# Fitting a minibinder to a Nudix hydrolase domain

How does a small protein grip a surface where oily side chains lie among charges of both signs? Burying hydrocarbon is usually favorable, but taking water away from a charged group is costly unless a partner replaces it. That is the problem posed by this site on a Nudix hydrolase domain-containing protein, a mixture of loops, strands and helix, and the molecule facing it is a 90-residue minibinder.

Target sequence: MELLDSRMDFQGCKIALICGDKVLTILRDDKDDIPCPNMWELPGGGREGNESPFECAAREVYEELGIHLDEDCLLWSKIYPSVIFKDKQSVFMVGQLRQEQFDNITFGDEGQAYKLMPIEEFLKSKQAVPQLQGRLRDYLEEGL

Starting binder sequence: GEEELEEKVEEAVEALRELVEEGELPDEDVAELIDKNVDRMPPRVRNYVKHAKDSDYLPGDYEDFLKKTIKVLMEEMGEDFDILEFLKEQ

Predicted complex (target, then binder):
């Protein structure tokens, strides 16, 4: 597993939390003033302060879902160019989620719903964010 | 109508790109220029840009970000809004 630390210059992160053959997804709010409204996505968000990529993902997951992640859950990570800011980077992570962590979710204020979605369903859905489908597919092909 | 607005948005996006390529705007990418000026924009535009920054995603990419941002600006400030002049005022 590649070590990721606070010296990386990244804009944000996303994490695919996998439980068995399913991935934890969030349905984005159906608002006309946000990108990708009403689409299934993965937890994550923008970097704050001098966070490492994992610290950023852990903070966002806690804020959105009430789950405390341990870095030992990480299975894979990959650096991608930022979509909006060409000279910046983003980090995509994959981590192990235990069923009891899902069962104890405290859902935050953003998003309409959450669920464990079969990975195959997420990858094929026309209502899932295409960039995240592609990055999860990269994990399945490169990270096993 | 909606088709006319979309045409104006596309023209504005293309004009911004040409100005950057010609060196008439600062060394930054157009997205960075928008971000640096976001505090001068209406709340609805500021909210869109904030959510786009907080996510490293977007179907359709950078082009969609520009088009949607400019479209919301024109809806809020009028179809005659000139983003090129707006960005040059600072």
């Amino acid at each position: 597993m590649e070590l990721l630390d606070s010296r990386m210059d990244f804009q944000g992160c996303k994490i695919a939390l996998i439980c068995g053959d399913k991935v934890l997804t969030i349905l984005r709010d159906d608002k006309d003033d946000i990108p990708c409204p009403n689409m299934w996505e993965l937890p994550g968000g923008g970097r704050e302060g001098n966070e490492s990529p994992f610290e950023c993902a852990a903070r966002e997951v806690y804020e959105e879902l009430g789950i405390h992640l341990d870095e030992d859950c990480l299975l894979w990570s990959k650096i991608y160019p930022s979509v909006i800011f060409k000279d910046k980077q983003s980090v995509f992570m994959v981590g192990q989620l235990r069923q009891e962590q899902f069962d104890n979710i405290t859902f935050g204020d953003e998003g309409q719903a959450y669920k464990l979605m079969p990975i195959e369903e997420f990858l094929k859905s026309k209502q899932a964010v295409p960039q995240l489908q592609g990055r999860l597919r990269d994990y399945l092909e490169e990270g096993l | 109508g909606e088709e006319e607005l979309e045409e104006k948005v596309e023209e504005a996006v293309e004009a911004l790109r040409e100005l950057v390529e010609e060196g008439e705007l600062p060394d930054e990418d157009v997205a960075e220029l928008i971000d640096k000026n976001v505090d001068r924009m209406p709340p609805r535009v500021r909210n869109y840009v904030k959510h786009a920054k907080d996510s490293d995603y977007l179907p359709g990419d950078y082009e969609d970000f520009l088009k949607k941002t400019i479209k919301v600006l024109m809806e809020e400030m009028g179809e005659d809004f000139d983003i090129l002049e707006f960005l040059k005022e600072q």

All structures and binding effects here come from computation, not from measurement at the bench. Every substitution is in the binder, and each mutant is built from, and compared with, the best design so far.

## Y48L

What happens when a tyrosine in helix 3 becomes leucine? Y48L is predicted to bind worse. The tyrosine lies against the target loop of D33, I34 and P35, whereas the mutant cannot be placed on the target with confidence. A flat aromatic ring often pairs well with proline, and leucine may be a poor stand-in for that surface.

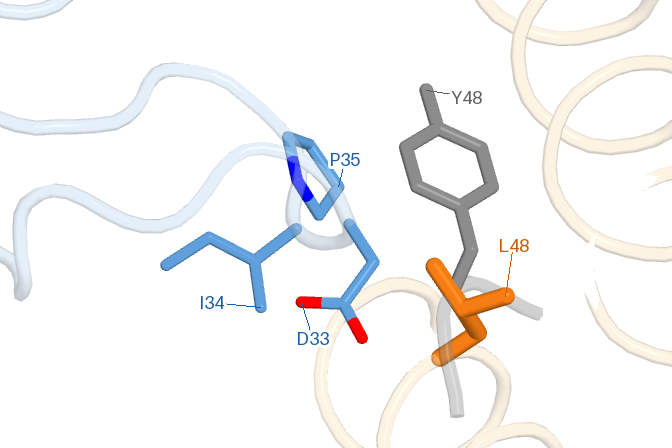
Y48L beside target D33, I34 and P35, with the old side chain gray, the new one orange and target residues blue. Throughout, dashed lines are the polar contacts of just the one model drawn; a bond that most other predictions lack is treated as absent in the text.

## E32D/Y62A/F65I

How does the binder respond to smaller side chains in helices 2 and 4? E32D/Y62A/F65I is predicted to destabilize the complex. Beforehand, binder E32 rests on target F85, while binder Y62 and F65 cover target I84; afterward, no reliable arrangement emerges. Lost aromatic cover is a plausible cause, though the substitutions cannot be judged separately.

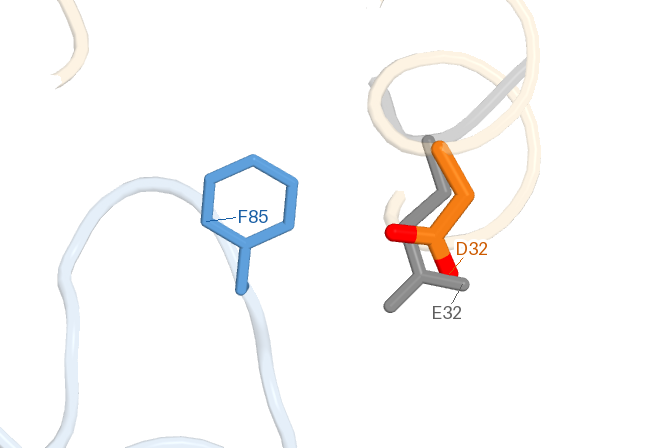
E32D beside target F85.

## H51R

And if arginine replaces the histidine in helix 3? By the model, H51R is more likely to bind, and it is carried forward. Histidine touches target I34 and P35. Arginine keeps only I34 and approaches target R28, another positive charge. Elsewhere, binder R44 gains contact with target D33, while binder Y57 loses its hydrogen bond to target R28 and meets target I84. These mixed changes do not clearly explain the gain.

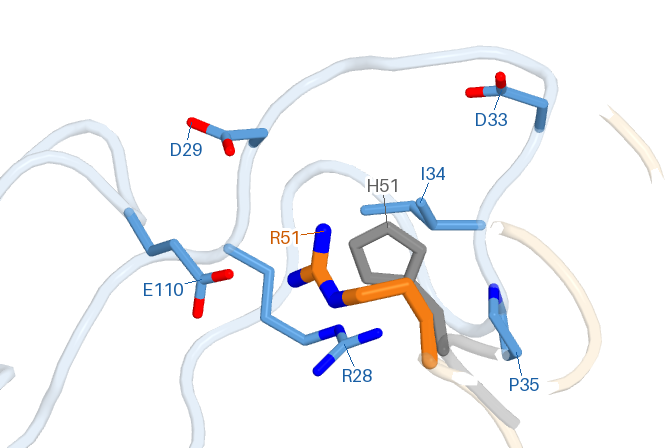
H51R among target R28, D33, I34 and P35.

## E32K/D54E/Y57I

What comes of reversing a charge in helix 2 while lengthening an acid and removing a ring in helix 3? E32K/D54E/Y57I is predicted to stabilize the complex and becomes the best design so far. Where binder E32 sits near the like-charged target D87, lysine forms a salt bridge. Binder residue 54 loses contact with target G45 but keeps its backbone hydrogen bond to G46.

At binder position 57, tyrosine lies on target P35 and I84, whereas isoleucine settles against target R28, C36, V129 and L132. Both the charge pairing and this largely hydrophobic seat could help, but this mutant alone cannot divide the credit.

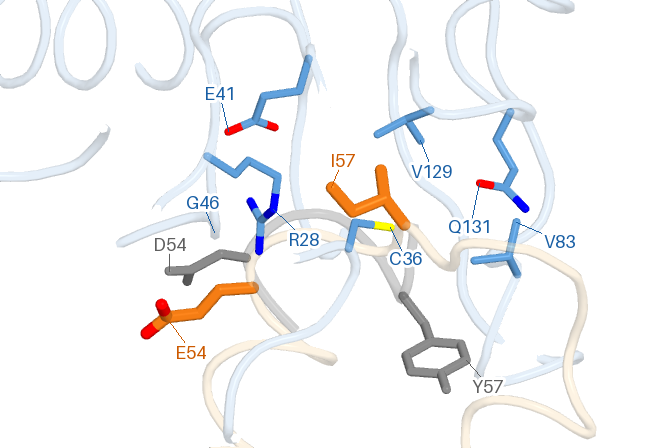
Y57I and D54E with target R28, C36, G46 and V129.

## I57V

Does one carbon fewer matter at that position? I57V is predicted to bind worse, so isoleucine stays. Valine still reaches target C36, V129 and L132 but no longer R28, and binder D56 loses its hydrogen bond to the backbone of target I84. The shorter side chain probably fills the space less completely.

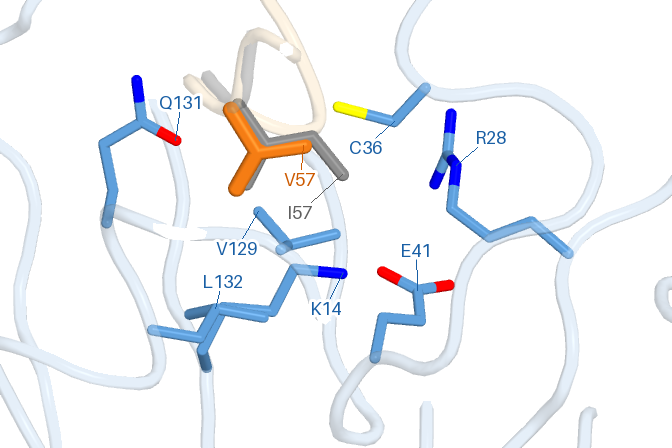
I57V near target R28, C36, V129 and L132.

## L58F

What about an aromatic ring next door, at the end of helix 3? L58F makes binding less likely in the model and is set aside. Like leucine, phenylalanine contacts target V83 and I84 and hydrogen-bonds through its backbone to target Q131. The unchanged contacts leave the loss unexplained.

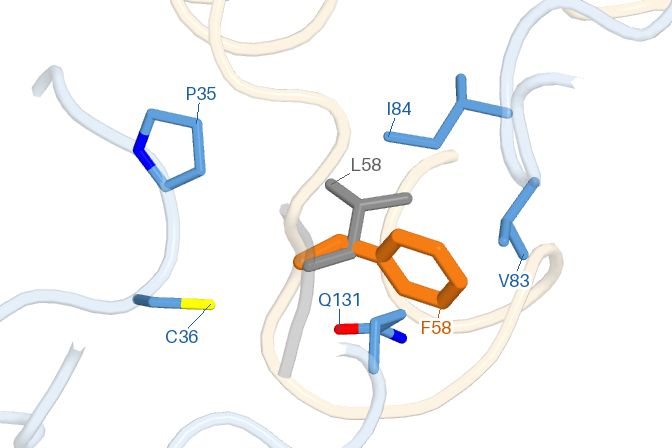
L58F with target V83, I84 and Q131.

## Y48I

How does isoleucine fare in place of the tyrosine at position 48? Y48I is predicted to bind far worse. The ring that lies along target D33, I34 and P35 is gone, and the model finds no convincing way to dock the mutant. Since leucine also falls short, this loop seems to favor something particular to tyrosine, perhaps its broad face, over hydrophobicity alone.

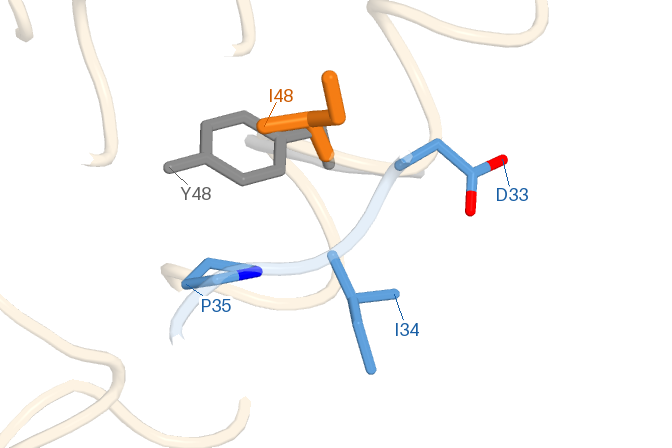
Y48I beside target D33, I34 and P35.

## D29W

Suppose a large ring replaces an acid in helix 2: what follows? D29W is predicted to destabilize the complex. Aspartate only grazes target F85 and K86, and tryptophan finds no lasting partner. It may simply add exposed hydrophobic surface while giving up a weak attraction to the target lysine.

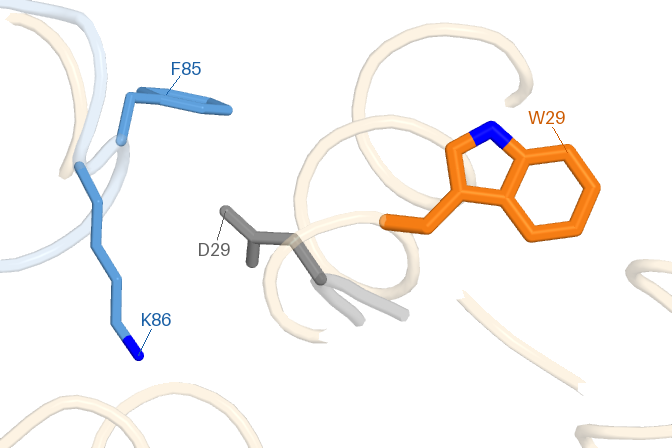
D29W near target F85 and K86.

## I57Y

What if position 57 alone returns to tyrosine? I57Y is far less likely to bind, by the model. Tyrosine leaves the isoleucine's seat among target R28, C36, V129 and L132 for P35 and I84. Binder L58 shifts toward the vacated space, losing target V83 and I84 and its backbone hydrogen bond to Q131. This reversal isolates isoleucine as valuable in its own right, and suggests a matter of fit: valine too small, tyrosine too bulky.

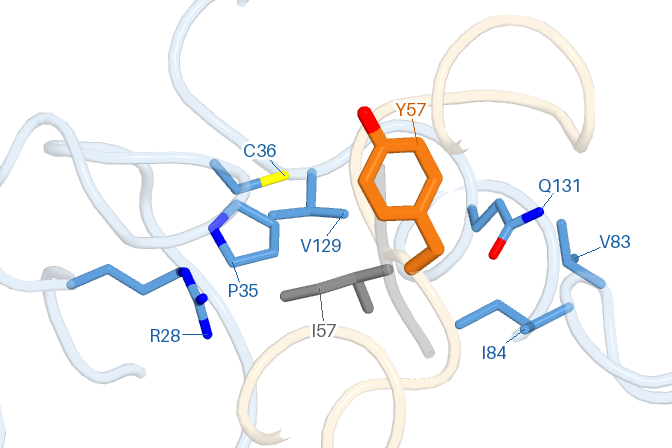
I57Y among target R28, P35, C36, I84 and V129.

## D35M

What does swapping an acid for a flexible, oily side chain do in helix 2? D35M is predicted to destabilize the complex greatly. Either residue touches target F85, so the direct contact offers no explanation. Farther off, binder I57 trades target C36 for K14, and binder K68 loses its hydrogen bond to the backbone of target D32, hinting at a shift in how the binder sits.

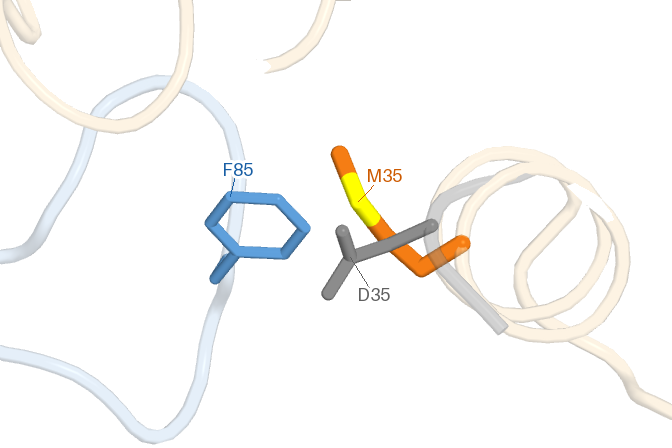
D35M beside target F85.

## S55T/Y62Q/K68A

How does a threonine in helix 3 combine with glutamine and alanine in helix 4? S55T/Y62Q/K68A is predicted to bind worse. Binder residue 55 only skims the target in either form. Binder Q62 exchanges the tyrosine's packing on target I84 for a hydrogen bond to that residue's backbone, and alanine cannot make the lysine's bond to the backbone of target D32. Either loss could be responsible.

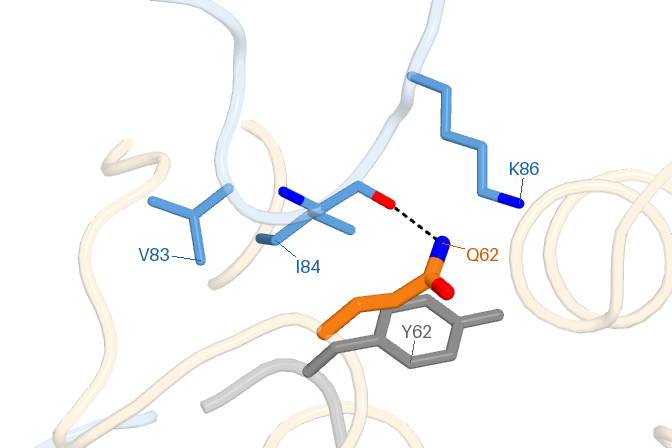
Y62Q with target V83, I84 and K86.

## A52L

What happens when an alanine in helix 3 grows into leucine? The model rates A52L much less likely to bind. Alanine just brushes target P35 and I84, and leucine presses against them. Although binder D56 gains a salt bridge with target R135, it loses its bond to the I84 backbone, and binder K32 comes off target F85. The added bulk may act as a wedge, making new contact at its neighbors' expense.

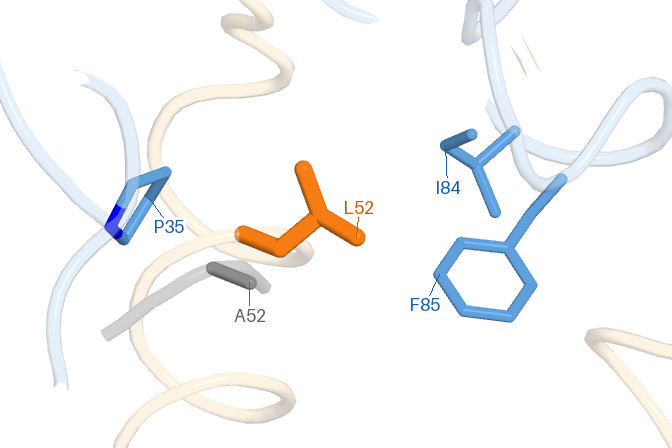
A52L near target P35, I84 and F85.

## D56M

And methionine in place of the aspartate late in helix 3? Predicted binding is far worse for D56M. Aspartate hydrogen-bonds to target S82 and S90 and to the backbone of V83 and I84, while methionine lies against target Q11 and G12 instead. A short carboxylate readily accepts bonds from hydroxyls and backbone amides, and losing that network probably accounts for the drop.

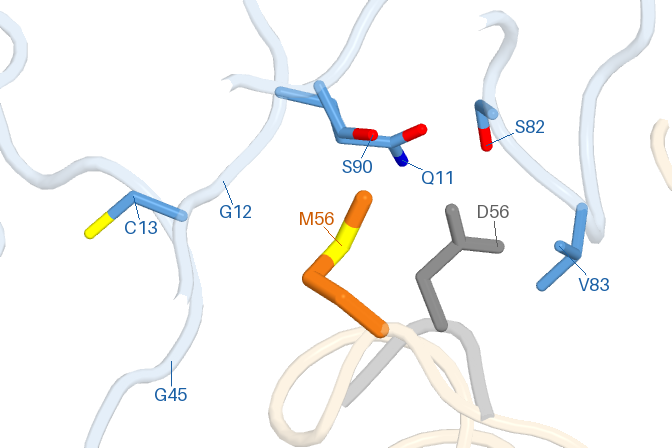
D56M with target Q11, G12, S82, V83 and S90.

## A31K/K53E/D56L

What if one charge is added, one reversed and one removed across helices 2 and 3? A31K/K53E/D56L is predicted to destabilize the complex severely. In the best design so far, binder A31 meets target I84 and F85, binder K53 leans on F85, and binder D56 holds its polar network. The mutant has no dependable bound structure. Leucine cannot form the aspartate's side-chain bonds, but the other substitutions may share the blame.

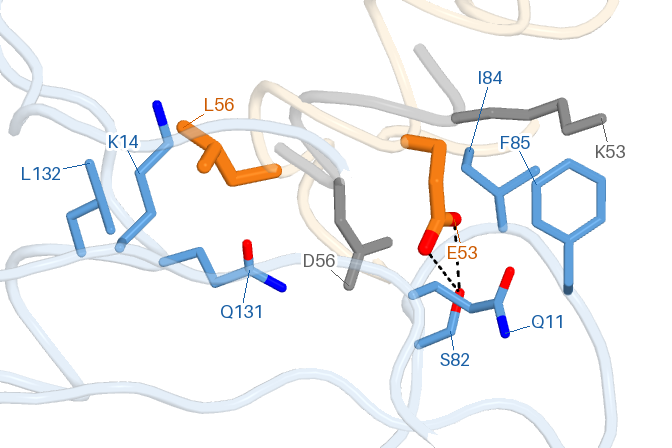
D56L and K53E with target K14, S82, I84 and F85.

## A31K

What does that lysine in helix 2 do by itself? A31K is predicted to bind much worse even alone. It keeps the alanine's contact with target I84 but loses F85; binder K32 also leaves F85, and binder Y62 leaves I84. A long, charged side chain apparently keeps the helices from closing over this hydrophobic patch.

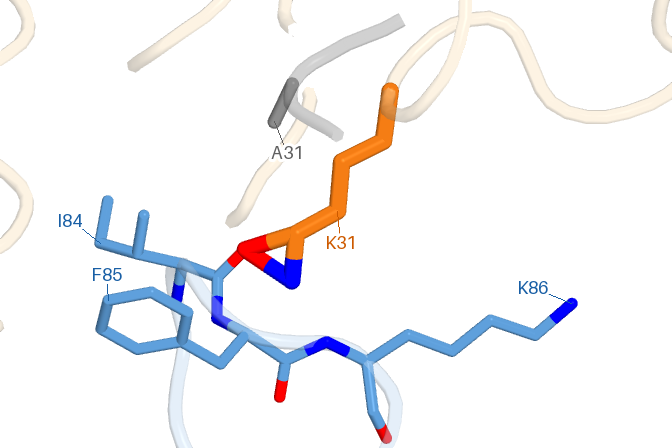
A31K beside target I84, F85 and K86.

## S55E

How does an acid fare in place of the serine in helix 3? S55E is predicted to stabilize the complex and joins the best design so far. Serine scarcely reaches target K14, R28 and P35, whereas glutamate forms a salt bridge with R28. Its length and negative charge seem well matched to this basic patch. Among other shifts, binder R44 gains a salt bridge with target D33 as binder N47 loses a hydrogen bond to it.

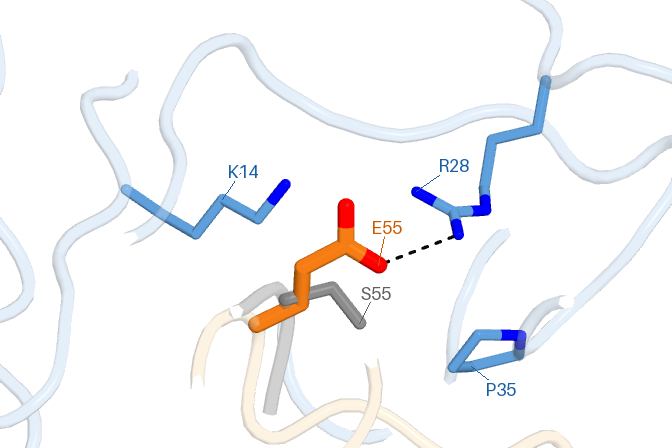
S55E near target K14, R28 and P35.

## A31E/K68A

What about an acid at position 31, paired with alanine in helix 4? A31E/K68A is far less likely to bind, according to the model. Glutamate retains target F85 but loses I84, and binder K32 loses its salt bridge with target D87. Binder A68 gives up the lysine's hold on target D32. The effects are entangled, but they fit the idea that position 31 poorly tolerates a large, charged residue of either sign.

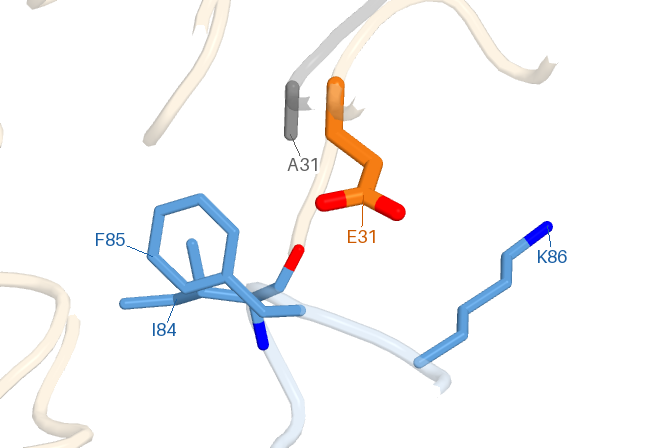
A31E beside target I84, F85 and K86.

## A52M/E55Q/D56L

How does helix 3 fare with more bulk and less negative charge? A52M/E55Q/D56L is predicted to bind far worse, and its placement on the target is uncertain. Methionine enlarges a residue close to target P35 and I84, glutamine removes the charge paired with target R28, and leucine removes the carboxylate engaging target S82, S90 and R135. Earlier mutants make each a suspect.

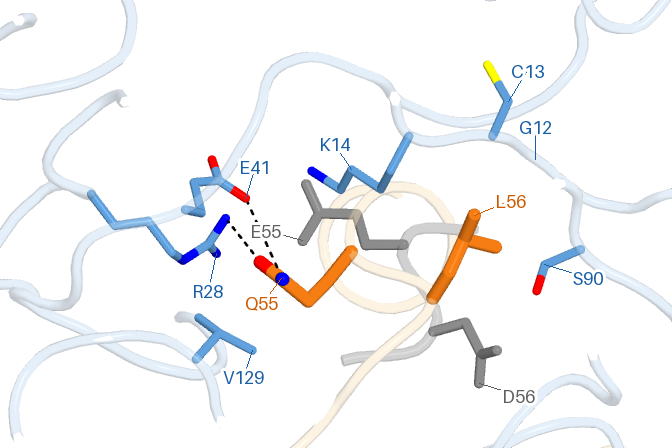
D56L and E55Q with target K14, R28, E41 and S90.

## P59F/V72L

What follows when the loop proline after helix 3 becomes phenylalanine and a valine in helix 4 becomes leucine? P59F/V72L is predicted to bind better, and both substitutions are kept. Proline makes only glancing contact with target C36, M39 and P130, while phenylalanine nestles against target P35, V83 and I84. Binder residue 72 goes from no lasting contact to grazing target D32.

Binder N47 gains hydrogen bonds to target D33, although binder R44 loses its salt bridge there and binder D56 loses its bonds to target S82 and S90. The new aromatic packing is a plausible source of the gain, but neither substitution is tested alone.

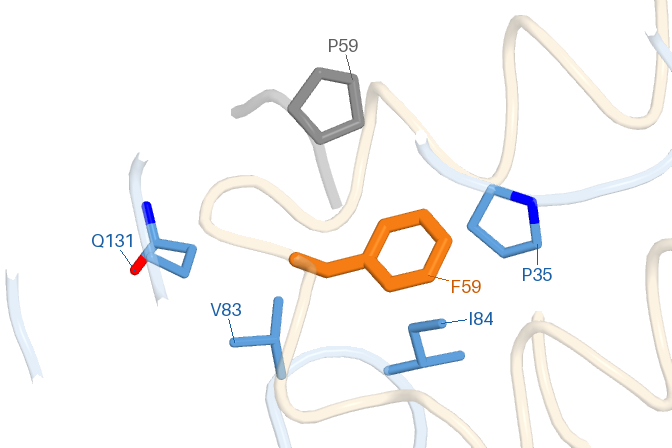
P59F with target P35, V83, I84 and Q131, the old binder overlaid on the new pose.

## The design with E32K/H51R/D54E/S55E/Y57I/P59F/V72L

This last mutant is the best overall. It is predicted to bind far better than the start, and its interface is modelled with confidence.

Final binder sequence: GEEELEEKVEEAVEALRELVEEGELPDEDVAKLIDKNVDRMPPRVRNYVKRAKEEDILFGDYEDFLKKTIKLLMEEMGEDFDILEFLKEQ

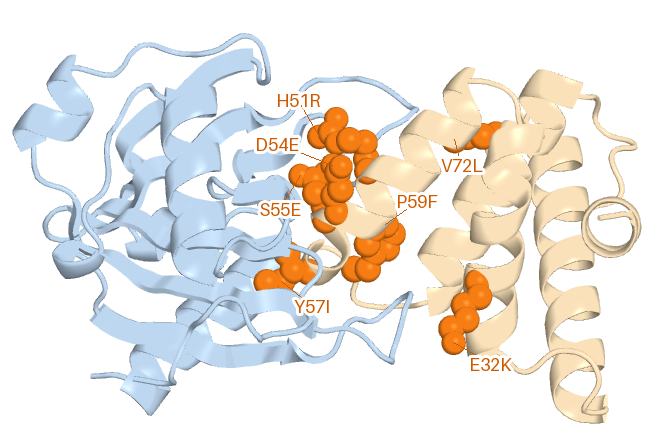
The whole final complex, with the target pale blue, the binder pale orange and side chains that differ from the start as orange spheres.

So what does this target want from a binder? The predictions favor close cover of the hydrophobic residues on two target loops, I34 and P35 on one and V83, I84 and F85 on the other. Aromatic rings at binder positions 48, 59, 62 and 65 supply much of it, with alanines at 31 and 52, where room appears limited. Binder D35 and R51 are also preferred over the alternatives tried, for reasons the contacts leave unclear.

At binder positions 57 and 58, the predictions favor medium-sized aliphatic side chains. Their partners shift between designs: in the final one, binder I57 lies on target K14, S90 and F92, and binder L58 on target C36, V129 and L132.

The favored polar residues have specific partners. Binder D56 hydrogen-bonds to the backbone of target V83 and I84, binder E55 pairs with target K14 and R28, and binder K32 pairs with target D87. Binder R44, N47 and K68 engage the target's D32 and D33.

The predictions argue against aliphatic replacements at binder position 48, bulk at 52, large charged residues at 31, rings at 57 or 58, and hydrophobic replacements for the aspartates at 29, 35 and 56. Added hydrophobic surface appears to pay only where it fits the space available and replaces no useful polar side chain.